# Shaping an Antibody Fv Against a Bacterial Ester Cyclase

The surface of the bacterial ester cyclase covered by this antibody Fv combined a positively charged stretch of helix, a loop carrying neighbouring aspartates, and a patch where valine and proline lay near an arginine. All structures and outcomes described here were computed from models of the interface, not measured.

Target sequence: MTSYFKAIRSAFDDRSIRRGIIIAEGQLVACQTWIEGTFVREFTMSPAGPLPPNGRRVIFDLINIFRFDDQGRLVEEWVRTDYRSFLRQLGAEGR

Starting Fv: VH: QVQLQQSGAELMKPGASVKISCKATGYIFTTADIAWVKQRPGHGLEWIGEIDPEDGDTNYNEKFKGKATFTADTSSNTAYMQLSSLTSEDSAVYYCARRSETSSRYLYWGQGTTLTVSS VL: DIQMTQTTSSLSASLGDRVTISCRASQDLIILLNWYQQKPDGTVKLLIYYIDKLHSGVPSRFSGSGSGTDYSLTISNLEQEDIATYFCQQTRKLPWTFGGGTKLEIK

This is the structural model for those sequences.
Amino acid sequence: MTSYFKAIRSAFDDRSIRRGIIIAEGQLVACQTWIEGTFVREFTMSPAGPLPPNGRRVIFDLINIFRFDDQGRLVEEWVRTDYRSFLRQLGAEGR
Amino acid sequence: QVQLQQSGAELMKPGASVKISCKATGYIFTTADIAWVKQRPGHGLEWIGEIDPEDGDTNYNEKFKGKATFTADTSSNTAYMQLSSLTSEDSAVYYCARRSETSSRYLYWGQGTTLTVSS
Amino acid sequence: DIQMTQTTSSLSASLGDRVTISCRASQDLIILLNWYQQKPDGTVKLLIYYIDKLHSGVPSRFSGSGSGTDYSLTISNLEQEDIATYFCQQTRKLPWTFGGGTKLEIK
């Protein structure tokens, strides 16, 4: 598990994940992803640096692109998100 | 049905080491942390720490660093706690507990393992 | 460390009573307060999480309340099976800590 995902698990409780649109072409998979959680502990790896919790429900809205090799192993991942919306939910708007 | 089955009671001498097991069934072992909790009469419950079975990562309560060591064996779906350099203060009931996959609550507890350390 | 205090270590009540068990934290827990029941045989079960959410299968006579640093567990119609020790637990900051427990007995 990467240190970023461990930081998410540490800061956010009552987490859930949903997938939306999923598109596959060859060894590429693109999907729409929502990760939700309640912001309850310090988030040390936020885009704005360490942030204190605010107790609010946060929705991390993502687009993922995954590339797999011939053996079905994940070899590359690209992630896009709306950082302004995410930072606003974290209480860091204007930082 | 989730179950945590702990190893049986142990009677040990001071200075020895003991390894308590916690066998998990009814869920995917690597998806949830396993915690260890100590209970002495009159002392309530003390969180010893927890292990992530997926990668072996541990968090120890500072009070138990050097005393307790956690491991997890994904081939047998079993978590272990080793207690070293036993003293009478290690006499207690020890529980393992499974954390929720998505939250910080302990959903399922083992039946407890009684450790008695006597000279 | 966050200290969790249950000032009442033992409590006697009659069947059918409404019983309230208190728990105080040294810091604001936001929502991160759980209640556990330990039966006399040592069996431990989760009762309540996030202050006031009943865990699956827990009778509705159990309820939780509180905010900030002050929390309560209430049993509205005490039954014989409720003989147990009740522990609050915080998971706001490591190390996780428990209250000292409140032992409930039927007089």

Numbering runs sequentially along each chain rather than following an antibody scheme. Binder residues are marked HC (heavy chain) or LC (light chain), and unmarked residues belong to the target.

In the starting model, HC D33, HC D52, HC D55 and HC D57 formed salt bridges with the helical K6 and R9. CDR-H3 hydrogen-bonded to the loop from D13 to R15, while the light chain lay against D13, D14, V40, R41 and P53. Each design was made from, and compared with, the best so far, called the incumbent.

## 1. HC R99H and LC Y50G

HC R99H with LC Y50G was predicted to bind worse than the starting design. Histidine removed a like-charge approach to R41 from CDR-H3, but made no lasting contact itself. In CDR-L2, glycine gave up the tyrosine's packing and hydrogen bonds with D13 and D14. LC K53 gained a salt bridge to D14, while HC D33 lost its bridge to R9. Losing the ring plausibly outweighed any relief of repulsion, although neither substitution was tested alone.

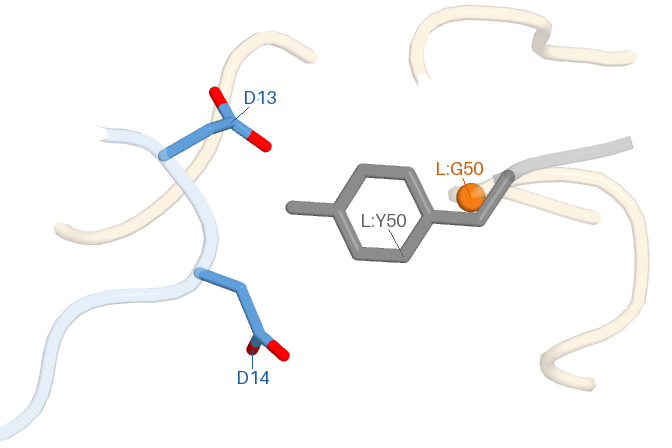
LC Y50G beside D13 and D14, with the old side chain in gray, the new one in orange and target residues in blue. In every panel, a dashed line is a polar contact in that particular model; only those that persist from model to model count as bonds in the text.

## 2. HC D33Y

The predicted effect of HC D33Y was strongly negative. This CDR-H1 aspartate had paired with R9, and the variant yielded no reliable binding arrangement. Tyrosine is both neutral and much larger, so lost charge pairing, crowding or both could have been responsible.

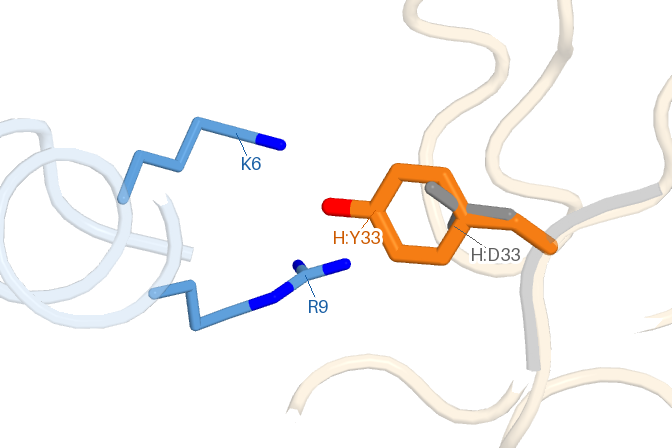
HC D33Y near K6 and R9, with the variant overlaid on the earlier design's pose.

## 3. HC D57L and LC I30V

Together, HC D57L and LC I30V came out far behind in the prediction. HC D57 in CDR-H2 had rested against K6 and formed a salt bridge with it, while LC I30 in CDR-L1 had touched V40 and P53. Leucine cannot pair with a charge, and valine has less reach than isoleucine. The complex was too uncertain to show which contacts survived.

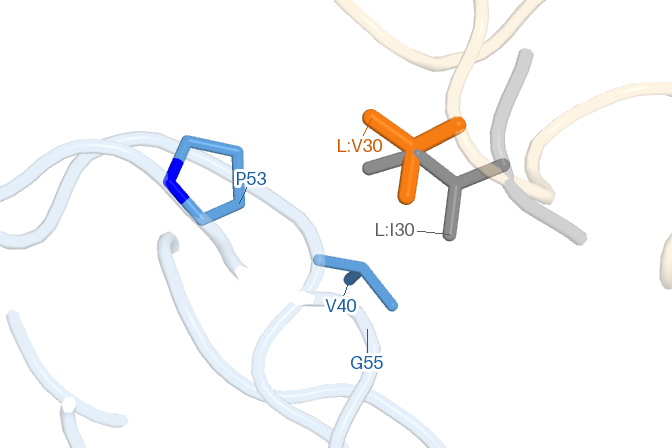
LC I30V with V40, P53 and G55.

## 4. HC D55E and LC I31A

Combining HC D55E with LC I31A was expected to hurt greatly. Glutamate kept the charge that had paired with K6 but lengthened its tether, and alanine removed most of a CDR-L1 side chain that had lain on V40. Without a dependable model, the damage could not be assigned to either substitution.

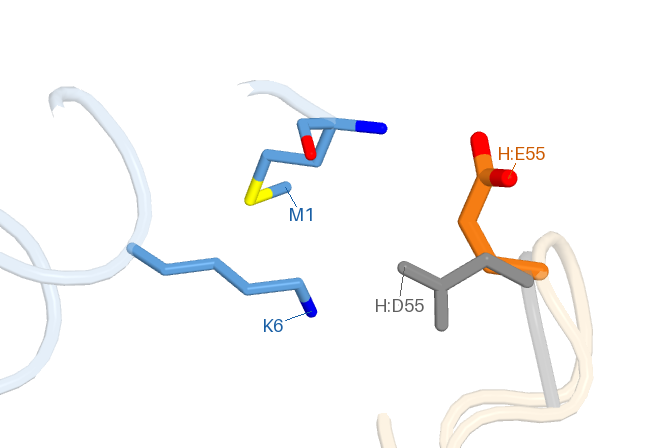
HC D55E near M1 and K6, superimposed on the earlier design's pose.

## 5. HC T102F and LC I31L

The design carrying HC T102F and LC I31L fell behind in the prediction. Like threonine, phenylalanine lay against R15 and kept the main-chain hydrogen bonds to D14 and R15, so its ring added no new partner. LC L31 only grazed T38, V40 and G55, and LC I30 also lost V40. Looser packing around V40 was a possible cause, though the substitutions were not separated.

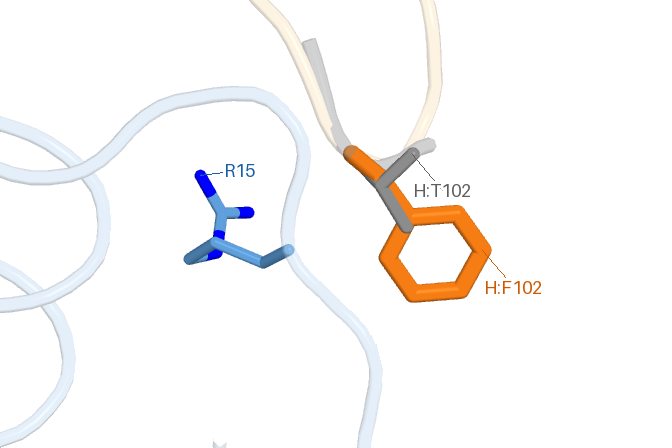
HC T102F beside R15.

## 6. HC T102Q

On its own, HC T102Q was predicted to bind worse. The position again kept its backbone bonds and its contact with R15, but the surroundings shifted. HC R105 gained salt bridges to D13 and D14, and LC Y50 exchanged its bond to the D14 backbone for one to the side chain. Meanwhile, LC I30 lost V40 and LC L32 lost D13. These mixed changes gave no clear explanation, but showed that extra salt bridges did not guarantee a better prediction.

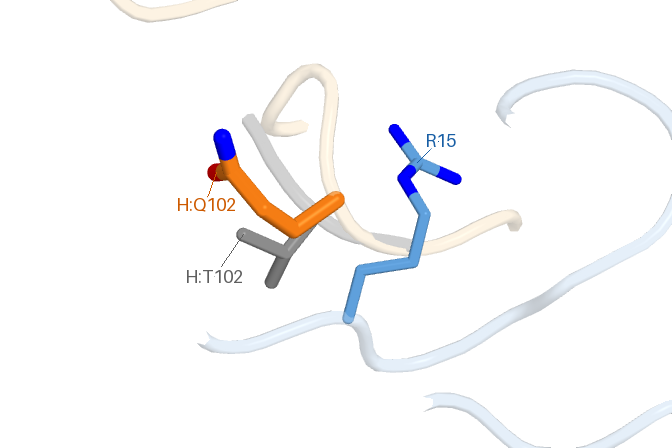
HC T102Q next to R15.

## 7. HC unchanged, LC I30V

LC I30V alone had a negative predicted effect. Isoleucine had reached V40 and P53, whereas valine, one carbon smaller, held no consistent contact and was probably too short. The setback was milder than in design 3, suggesting that HC D57L had added to the damage there.

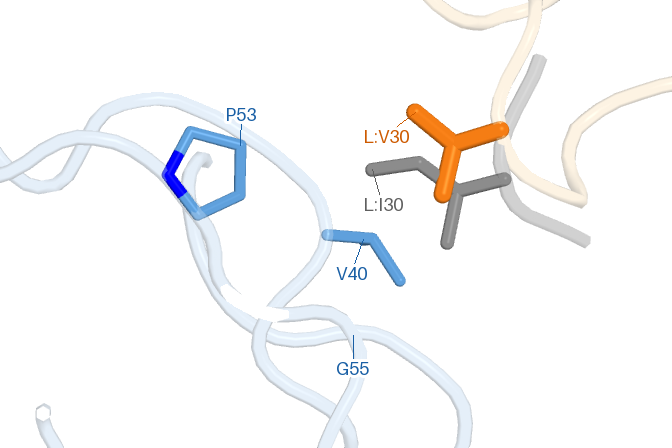
LC I30V alongside V40, P53 and G55.

## 8. LC R92I

LC R92I, in CDR-L3, was expected to hurt. Arginine had only brushed V40, R41 and P53, and isoleucine remained just as loosely engaged with V40 and R41. HC T102 gained contacts with D14 and R15, but the HC D33 bridge to R9 disappeared, as did the packing of HC D57 on K6 and LC I30 on V40. The cost may have been indirect, since the local contacts explained little.

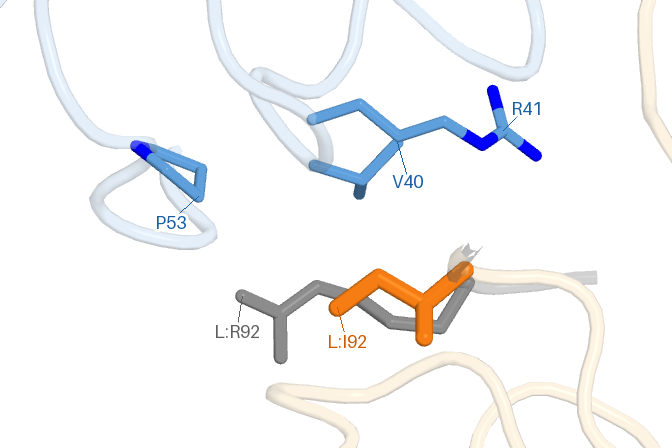
LC R92I with V40, R41 and P53.

## 9. HC D55G and HC S104G

With HC D55G and HC S104G, the Fv was predicted to bind far worse, and no trustworthy complex emerged. The substitutions removed a carboxylate that had paired with K6 and a CDR-H3 hydroxyl that had bonded to D13 and R41. Glycine could also have loosened both loops, but the individual contributions remained unknown.

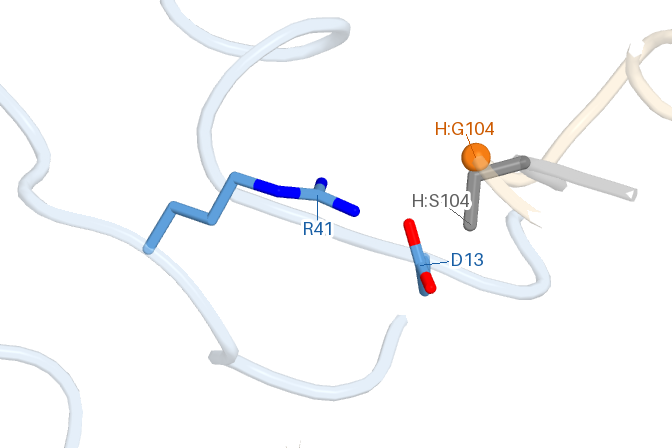
HC S104G near D13 and R41.

## 10. HC S104T

HC S104T came out behind the incumbent in the prediction. Threonine kept the hydrogen bond to R41 but lost serine's side-chain and backbone bonds to D13. HC T102 and HC S103 gained packing on D14 and D13 respectively, while LC I30 lost V40 and LC L32 lost D13. The added methyl group may have fitted poorly between the target's charged residues.

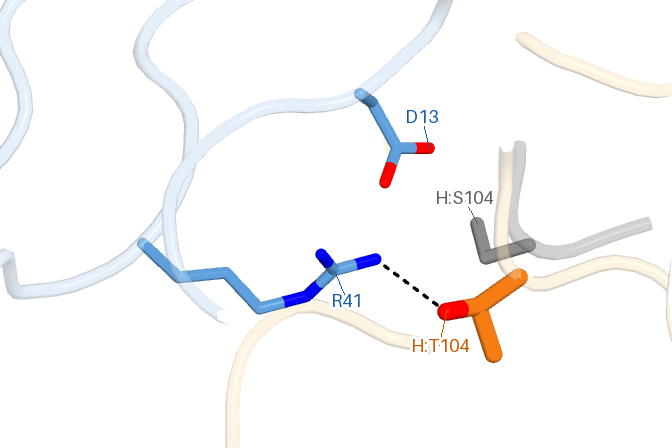
HC S104T with D13 and R41.

## 11. HC T102Y and LC L32Y

The pair HC T102Y and LC L32Y had a large negative predicted effect, leaving the starting design as the incumbent. Aromatic rings replaced the threonine against R15 and the CDR-L1 leucine that had touched D13, V40 and R41. Crowding was a reasonable inference, although the model was too uncertain to locate it.

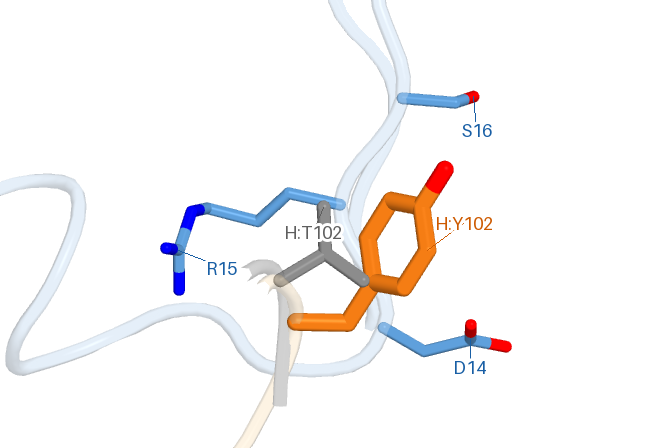
HC T102Y near D14, R15 and S16, placed onto the earlier design's pose.

## 12. LC L32V

LC L32V was predicted to bind better and became the incumbent. Valine retained the contact with V40 while withdrawing from D13 and R41. HC S103 now lay against D13, and HC T102 gained packing on D14 and a backbone bond to R15. The smaller side chain may have kept the useful nonpolar contact while letting CDR-H3 settle against the charged loop. That apparently outweighed several losses, including the HC S104 side-chain bond to D13 and the packing of HC D57 on K6 and LC I30 on V40.

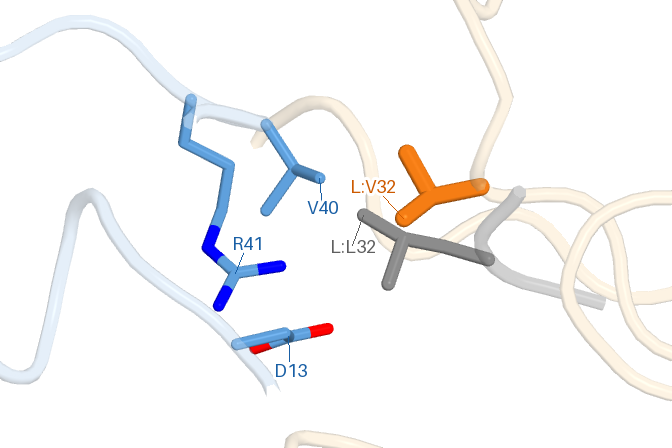
LC L32V with D13, V40 and R41.

## 13. HC D33E and LC I30R

Adding HC D33E and LC I30R left predicted binding about the same, and neither was kept. In the new incumbent, HC D33 had no stable contact, whereas the longer glutamate reached R9. LC R30 traded isoleucine's contact, now with N54, for a hydrogen bond to the P53 backbone, and HC D57 settled back against K6. The substitutions could have been individually neutral or have offset each other.

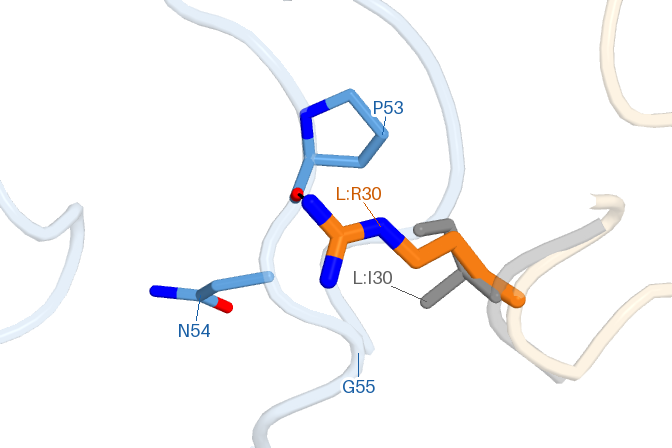
LC I30R near P53, N54 and G55.

## 14. HC D52G

HC D52G came out roughly level in the prediction and was not carried forward. Glycine lost the CDR-H2 aspartate's salt bridge to R9 and made no replacement contact. That bridge seemed dispensable here, perhaps because other acidic residues still faced the helix.

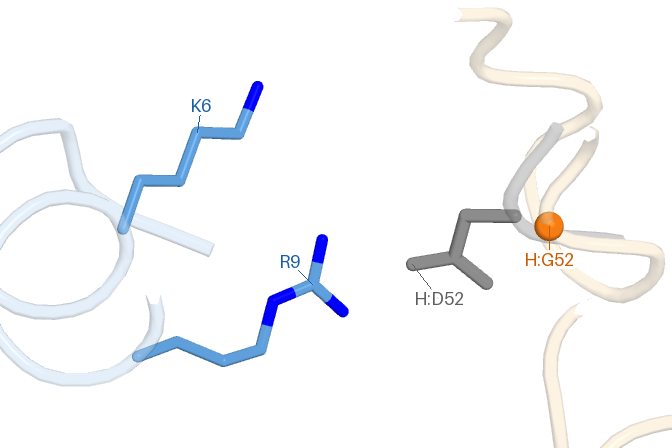
HC D52G near K6 and R9.

## 15. LC D52S and LC T91P

LC D52S together with LC T91P was expected to help, and this design became the incumbent. Neither aspartate nor serine at LC position 52 held a contact with the target. In CDR-L3, proline preserved threonine's backbone hydrogen bond to R41. The only new interaction was a like-charge approach of HC R99 to R9, so the contacts did not explain the gain. Proline may have stiffened the loop, or serine may have reduced repulsion from the target's aspartates, but neither was tested alone.

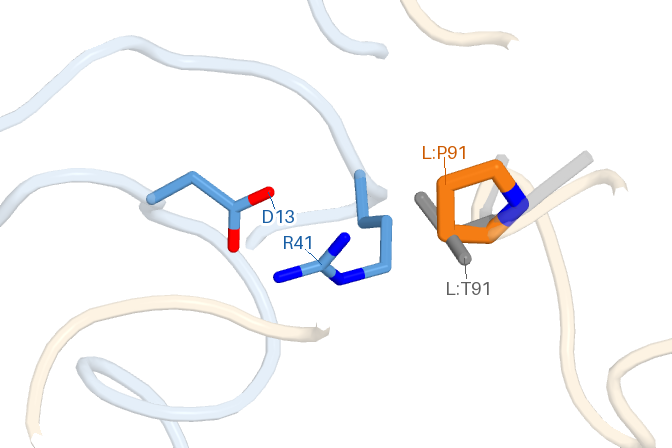
LC T91P with D13 and R41.

## What the target wants from a binder

The best design carried LC L32V, LC D52S and LC T91P. It was predicted to bind far better than the start, with moderate confidence in the modelled interface.

Final Fv: VH: QVQLQQSGAELMKPGASVKISCKATGYIFTTADIAWVKQRPGHGLEWIGEIDPEDGDTNYNEKFKGKATFTADTSSNTAYMQLSSLTSEDSAVYYCARRSETSSRYLYWGQGTTLTVSS VL: DIQMTQTTSSLSASLGDRVTISCRASQDLIIVLNWYQQKPDGTVKLLIYYISKLHSGVPSRFSGSGSGTDYSLTISNLEQEDIATYFCQQPRKLPWTFGGGTKLEIK

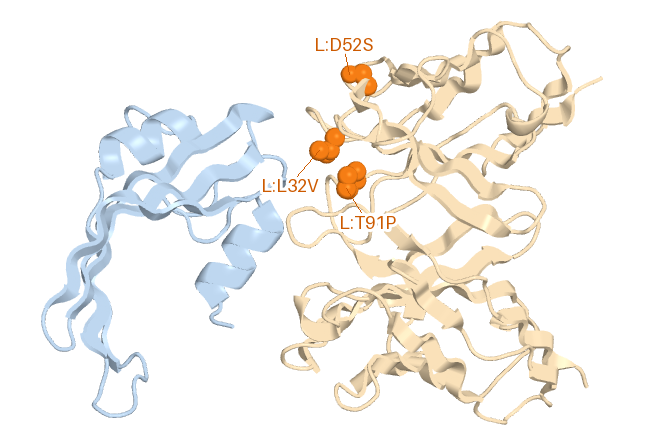
The whole final complex, with the target in pale blue, the binder in pale orange and side chains that differ from the start as orange spheres.

Opposite K6 and R9, the predictions favored an acidic cluster built from HC D33, HC D55 and HC D57, with HC D52 apparently less important. Along D13 to R15, they favored CDR-H3 backbone hydrogen bonds and small polar side chains, especially HC T102 and HC S104. HC R105 and LC Y50 also engaged this loop in the final model.

Around V40, the preferred design used compact nonpolar residues, LC I31 and LC V32. R41 was met by the HC S104 hydroxyl, the LC P91 backbone and the LC W96 ring, while LC R92 rested on P53.

The predictions argued against tyrosine at HC 33, larger side chains at HC 102 or HC 104, valine at LC 30 and isoleucine at LC 92. Removing LC Y50 or altering HC D55 or HC D57 also looked unfavorable, although those substitutions were seen only in combination.